Scientist: The target is a phosphoesterase from Thermotogae, possibly a single domain of it: MKWMIMSDSHDNMARIAEAVSLAIDREVDVLFHCGDLVSPFAARELLRFSGELHVVIGNNDGELLGLKSVLGNSLIKGPKEIEVNGHRVILMHEPFGLKDTIRGAFLLYGHTHNLDIRLDSSPVIVNPGESCGYLTGRPTVVIIDPNNLKYELIELE

The starting design is a 63-residue minibinder: SPPPRRVKIRLERDGRRRSIPVRAANITVERDGRGRVTIRIDDDSRILLRARYDVRIEPLPEQ

Backbone model:
């Protein structure tokens, strides 16, 4: 079982296309985008991924009607808890802080553009960093097996 | 094999630093002929970088 976690792609179409191609090549089953995808064009690129897709609304996702038209039920207003492959997943773009621990869940978030990978905690916490590379110069995605927490942190071109 | 412990993998390139806390017994840093870095964490997990990075492994306090 493989999940890809990405975030903050900010209409960098080349990096989004690369991430989707990587998800296909690595046989990813579920793709999470933790927000700030921005345009419906970027959303159409994500739809090249044919597996299960969850996209959280970020603070720069202003074209909501367009995004909803493209993504349908894959578009999520966070914070929201869903169940994916028998795992509890809490999706949000902007973190509310870590005072409210939800044991046994995955907490996936974005917004900060900074990596935050904490696999020995409860919840398991993943911020995949930014896929755009605009703020850090380090465009990244995470691929993880949710059952054993084996992962790859992958720098995009 | 040593027991797993908390460490920080520090990545530095072009004056910018990024740190990733992990729990690991063994960490291996490999570089290919183009300077791309692969970091293996207990043979289970990997960090795949496309550029040359300075990599440091530093201890962290246990949680």
């Amino acid at each position: 079982m493989k999940w890809m976690i990405m975030s903050d792609s900010h209409d960098n179409m080349a990096r989004i296309a690369e991430a989707v191609s990587l998800a296909i090549d690595r046989e990813v089953d579920v793709l999470f985008h933790c927000g700030d995808l921005v345009s419906p064009f970027a959303a159409r690129e994500l739809l090249r991924f044919s597996g299960e897709l969850h996209v959280v609304i970020g603070n720069n996702d202003g074209e909501l009607l367009g995004l909803k038209s493209v993504l349908g039920n894959s578009l999520i207003k966070g914070p929201k808890e869903i169940e994916v492959n028998g795992h509890r997943v809490i999706l949000m773009h902007e973190p509310f802080g870590l005072k409210d621990t939800i044991r046994g869940a995955f907490l996936l978030y974005g917004h900060t553009h900074n990596l935050d990978i904490r696999l020995d905690s409860s919840p398991v916490i993943v911020n995949p960093g930014e896929s755009c590379g605009y703020l850090t110069g380090r465009p990244t995605v995470v691929i993880i097996d949710p059952n054993n927490l084996k992962y790859e942190l992958i720098e995009l071109e | 094999s040593p027991p797993p412990r908390r460490v920080k993998i520090r990545l530095e390139r072009d004056g910018r630093r990024r740190s990733i806390p992990v729990r690991a017994a063994n960490i291996t840093v490999e570089r290919d002929g183009r300077g791309r870095v692969t970091i293996r964490i207990d043979d289970d997990s990997r960090i795949l970088l496309r550029a040359r990075y300075d990599v440091r492994i530093e201890p962290l306090p246990e949680q």

Where do they meet?

Colleague: Mainly along the target's C-terminal strand. In the binder's fifth strand, Arg46 and Leu48 make backbone hydrogen bonds with target Tyr151, Leu153 and Glu155. Around this pairing, binder side chains form salt bridges with target Asp120, Lys150, Glu152 and Glu157, while binder Arg13 and Arg18 lie against target Arg138. All structures and binding changes here are computed, not measured.

Scientist: Call the best design so far the template. Rank the binder substitution R52G against it: which binds more strongly?

Colleague: The variant is predicted to, and becomes the template. Neither arginine nor glycine at this loop position keeps a target contact, but binder Arg13 gains a salt bridge with target Glu155. The benefit may be indirect, through a more flexible loop.

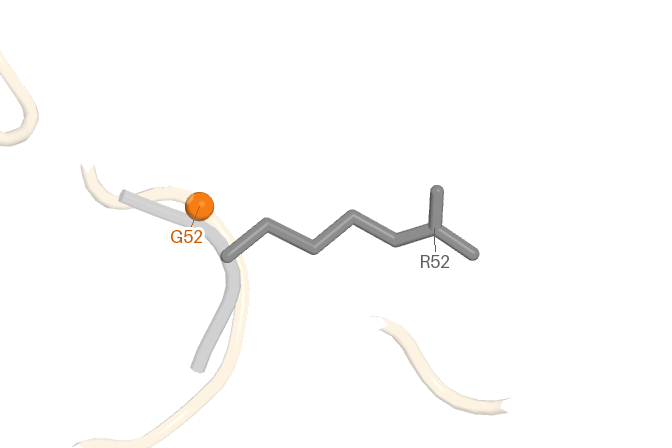
R52G, with no target residue near enough to draw; close-ups show old side chains in gray, new ones in orange and target residues in blue. Each close-up shows one of several predicted models, with close polar atoms joined by dashes; some don't hold up in repeat predictions, and the text doesn't count them.

Scientist: Does S45W make the binder less effective?

Colleague: Yes, far less, by prediction. Binder Ser45, in the fifth strand, rests against target Tyr151 and hydrogen-bonds to its backbone. With tryptophan, no reliable binding pose emerges. The large ring probably cannot fit so close to the target strand.

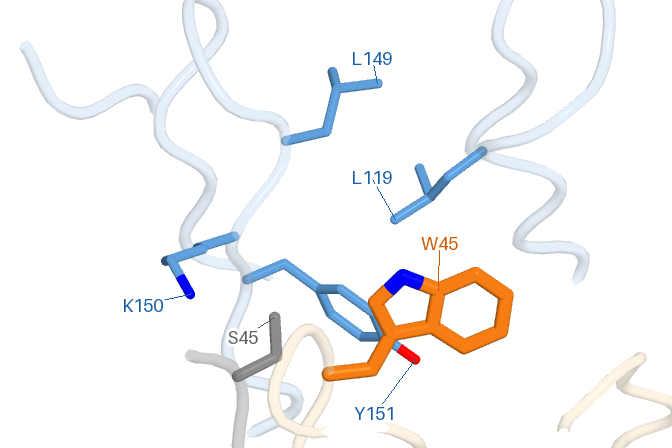
S45W beside target Leu149, Lys150 and Tyr151.

Scientist: So if I introduce L49K/R50K, does binding go down?

Colleague: Yes, predicted binding drops sharply. Binder Leu49 only grazes target Glu155, while Arg50, in the following loop, lies against that glutamate and bonds to it through its own backbone. The variant cannot be placed with confidence, and the contacts don't reveal which lysine is responsible.

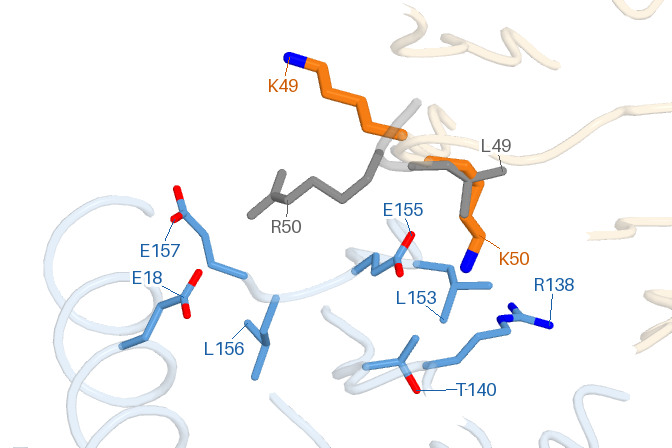
L49K/R50K laid onto the template's pose, near target Leu153, Glu155 and Glu157.

Scientist: Would R18H/I47S bind any differently from the template?

Colleague: Yes, it is expected to bind far more weakly, with no dependable pose. Binder Arg18, in the second strand, hydrogen-bonds to target Asn114 and touches Thr136 and Arg138. Binder Ile47, in the fifth, covers target Leu153. Losing that hydrophobic contact is a plausible cause, though the pair doesn't isolate it.

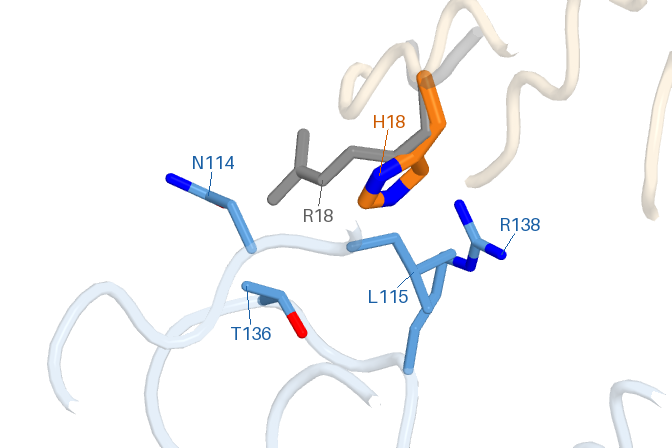
R18H laid onto the template's pose, near target Asn114, Thr136 and Arg138.

Scientist: What's the verdict on R46K/L49E?

Colleague: Unfavourable, with much weaker predicted binding and no clear pose. Besides pairing with the target strand, binder Arg46 forms a salt bridge with target Glu152. Lysine keeps the charge but lacks arginine's flat, hydrogen-bonding head. Glutamate at binder position 49 could also be repelled by target Glu155. Either might contribute.

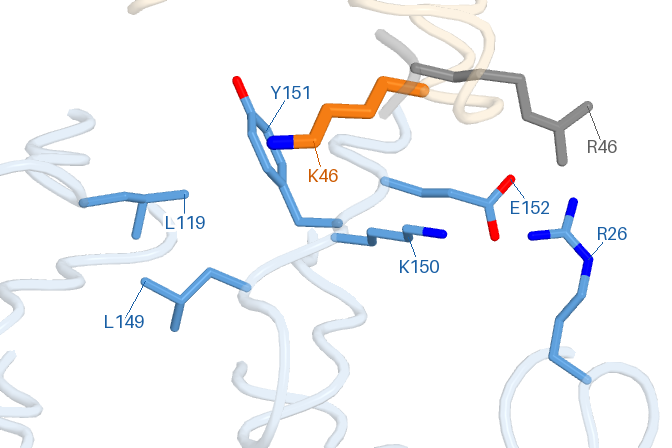
R46K laid onto the template's pose, near target Arg26, Tyr151 and Glu152.

Scientist: Between P21R and the template, which binds more strongly?

Colleague: The variant appears stronger in the prediction, so P21R joins R52G in the template. Binder Pro21, in the second strand, hardly reaches target Ile117. Arg21 makes backbone hydrogen bonds with target Ile117 and Leu119, lies along Arg118 and forms a salt bridge with Asp120. Binder Ile20 also settles against target Ile117. Proline has no backbone NH to donate, so replacing it probably allows a second stretch of strand pairing.

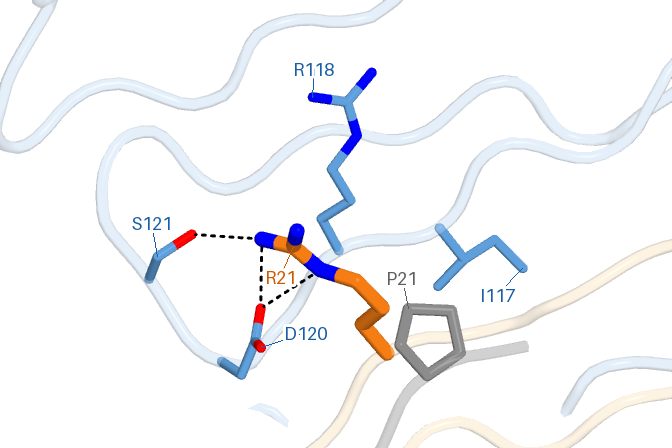
P21R beside target Ile117, Arg118 and Asp120.

Scientist: Does S45A/R46T render the binder less effective?

Colleague: Yes, modelled binding is far weaker. Binder Ala45 still touches target Tyr151 but lacks serine's hydrogen bond. Binder Thr46 keeps the backbone pairing but gives up the packing and salt bridge with target Glu152, and binder Arg6 loses target Asp120. Backbone pairing alone seems insufficient here.

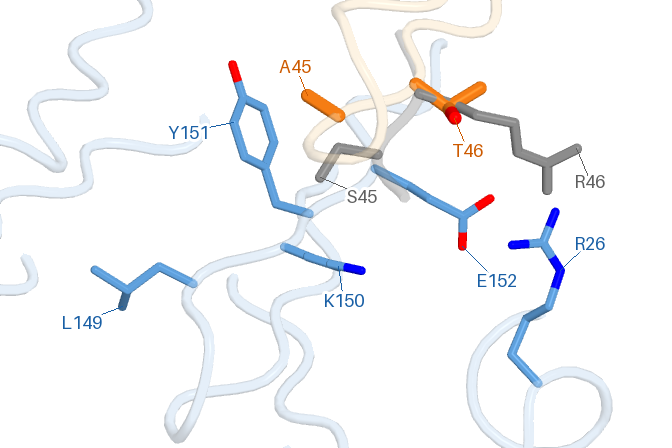
S45A/R46T beside target Tyr151 and Glu152.

Scientist: If I introduce E30S/L48R, does binding fall?

Colleague: Yes, it is predicted to fall. Binder position 30, in the third strand, has no lasting target contact either way. Binder Leu48 lies on target Ile154, whereas Arg48 turns to target Glu152, close to the positive Arg26. Binder Arg46 loses its own salt bridge with that glutamate.

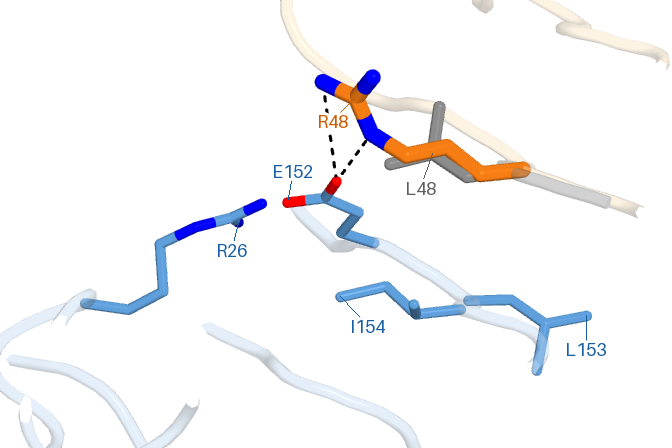
L48R beside target Arg26, Glu152 and Ile154.

Scientist: Would L48R alone bind any differently from the template?

Colleague: Yes, more weakly in the prediction, so the loss doesn't require E30S. The backbone bonds survive, but binder Arg48 again leaves target Ile154 and takes Glu152 from binder Arg46. It apparently sacrifices a hydrophobic contact just to exchange one salt bridge for another.

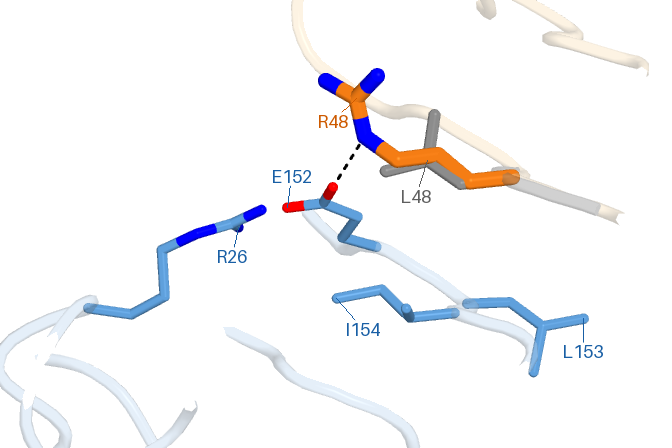
L48R with target Glu152, Leu153 and Ile154.

Scientist: What's the verdict on I20L/V22I?

Colleague: Neutral: computed binding is about the same, and the template stays. In the binder's second strand, Leu20 keeps target Ile117 and adds Leu115 and Leu153, while binder Ile22 meets target Leu119 and Tyr151 as valine does. The extra contacts bring no evident benefit.

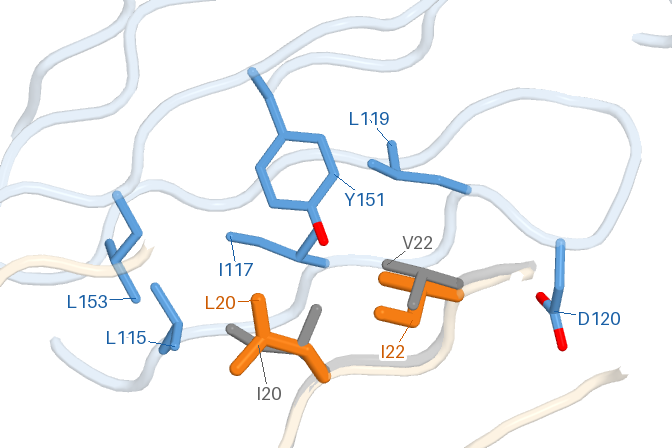
I20L/V22I among target Leu115, Ile117, Leu119, Tyr151 and Leu153.

Scientist: How does R6Y/S45W rank against the template?

Colleague: The template is predicted to bind far more strongly, and the variant finds no convincing pose. Tyrosine cannot replace the salt bridge from binder Arg6, in the first strand, to target Asp120. But S45W is already very damaging alone, so this says little about position 6.

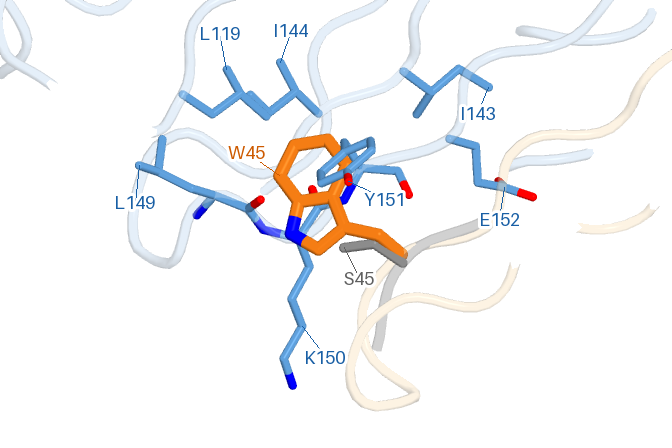
S45W laid onto the template's pose, near target Leu119, Leu149 and Tyr151.

Scientist: Does I47N make the binder less effective?

Colleague: Yes, predicted binding is much weaker, and the pose becomes uncertain. Binder Ile47 sits against target Leu153. Asparagine is similar in size but polar and less suited to strands, which suggests that this position needs a hydrophobic, strand-forming residue.

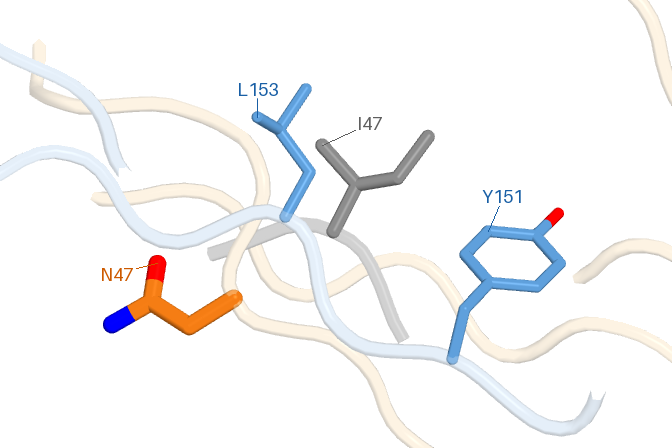
I47N laid onto the template's pose, near target Tyr151 and Leu153.

Scientist: So with R16K, does binding go down?

Colleague: No, it holds steady in the prediction, and the template is kept. Binder Arg16, in the second strand, sits near the like-charged target Arg138, and Lys16 bonds to that residue through its backbone. The charge is unchanged, which may be why little happens.

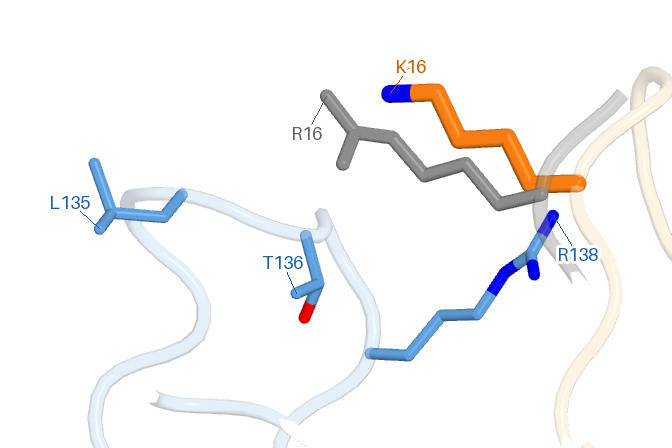
R16K beside target Thr136 and Arg138.

Scientist: Would L11A/V22L change binding?

Colleague: Yes, it is expected to weaken greatly. Binder Leu11, in the first strand, brushes target Leu153, and alanine loses that contact. Binder Val22 meets target Leu119 and Tyr151, whereas leucine only skims Tyr151. Binder Arg13 also loses its packing and backbone bond with target Arg138. Leucine may fit poorly, or alanine may loosen the binder's own fold.

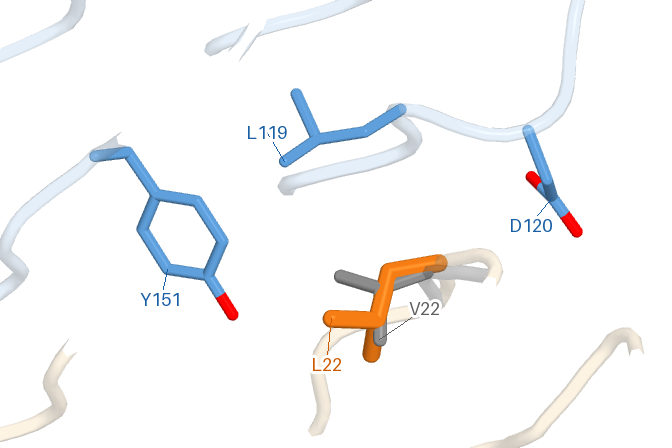
V22L beside target Leu119, Asp120 and Tyr151.

Scientist: And the verdict on R21Q/I41V?

Colleague: Unfavourable, with weaker modelled binding. Binder Gln21 keeps the backbone pairing but loses the salt bridge with target Asp120. In the binder's fourth strand, the shorter Val41 scarcely reaches target Tyr151, which isoleucine contacts. The lost charge pair is a plausible cause, but it isn't isolated.

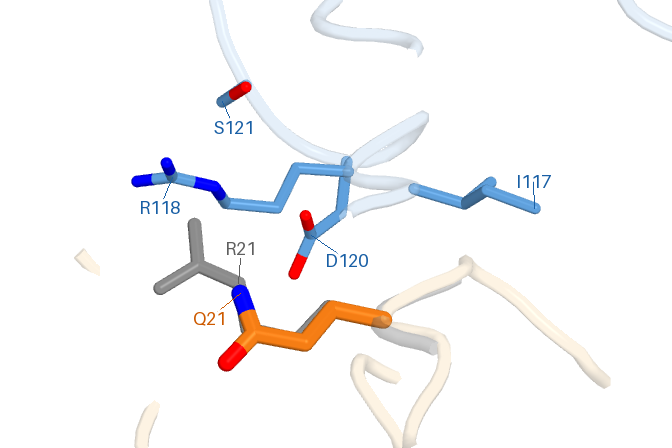
R21Q beside target Ile117, Arg118 and Asp120.

Scientist: Rank R21L/V22T against the template: which is stronger?

Colleague: The template, by prediction. Binder Leu21 also preserves the pairing without the salt bridge, and Thr22 makes only glancing contact with target Leu119, Asp120 and Tyr151. Binder Arg23 picks up a salt bridge with target Asp120, apparently without making up the difference.

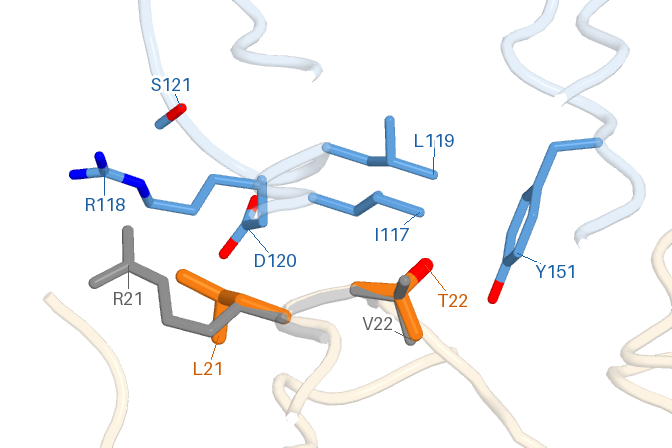
R21L/V22T beside target Leu119, Asp120 and Tyr151.

Scientist: Does V22S/I41V render the binder less effective?

Colleague: No, it is predicted to be more effective, and both substitutions enter the template. Binder Ser22 keeps target Leu119 but leaves Tyr151, and binder Val41 draws back from that ring too. Binder Ile47 now contacts it, and binder Arg16 gains target Thr136, although binder Arg13 loses its salt bridge with target Glu155. The smaller side chains may let the fifth strand seat better, but neither can be credited alone.

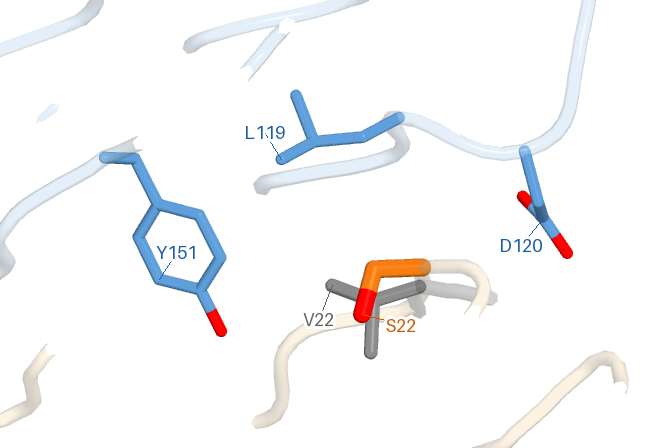
V22S beside target Leu119, Asp120 and Tyr151.

Scientist: If I introduce R13A/R18D, does binding go down?

Colleague: No, predicted binding goes up, and both are carried forward. Binder Arg13 and Arg18, in the first and second strands, both press against target Arg138. Ala13 only grazes it, and Asp18 retains just the contact with target Leu115. Binder Tyr53 loses its packing against target Glu155. Less positive charge around target Arg138 probably eases repulsion, though Asp18 forms no salt bridge with it.

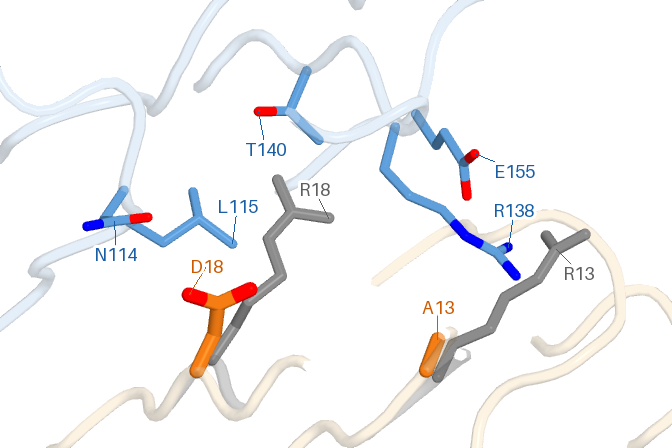
R13A/R18D beside target Leu115, Arg138 and Glu155.

Scientist: Which design is best overall?

Colleague: The one carrying R13A/R18D/P21R/V22S/I41V/R52G, predicted to bind far better than the start, with a confidently modelled interface: SPPPRRVKIRLEADGRRDSIRSRAANITVERDGRGRVTIRVDDDSRILLRAGYDVRIEPLPEQ

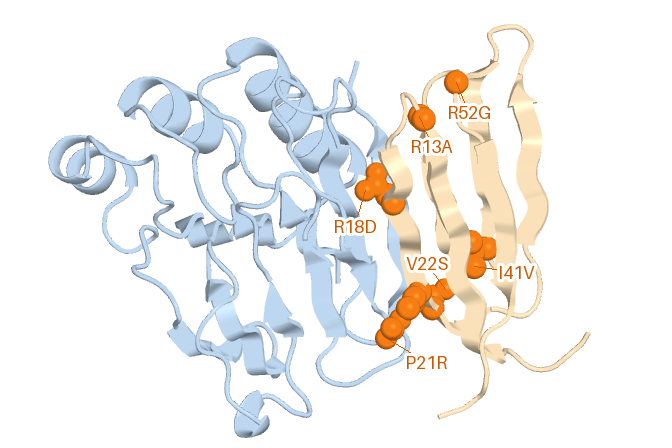
The final complex, with the target in pale blue, the binder in pale orange and side chains that differ from the start as orange spheres.

Scientist: So what does this target want from a binder?

Colleague: The predictions favor backbone pairing on two target strands: binder positions 46 and 48 with target Tyr151, Leu153 and Glu155, and binder position 21 with target Ile117 and Leu119. Along the fifth strand, they favor a small hydrogen-bonding serine at 45, arginine at 46 facing target Glu152, and hydrophobic residues at 47 and 48 against target Leu153 and Ile154. At 21, arginine offers both a backbone NH and a partner for target Asp120.

They also favor glycine at binder position 52 and, on evidence from paired substitutions only, smaller residues at 22 and 41 and less positive charge at 13 and 18, near target Arg138. They disfavor proline at 21, a bulky ring at 45, a polar residue at 47 and arginine at 48.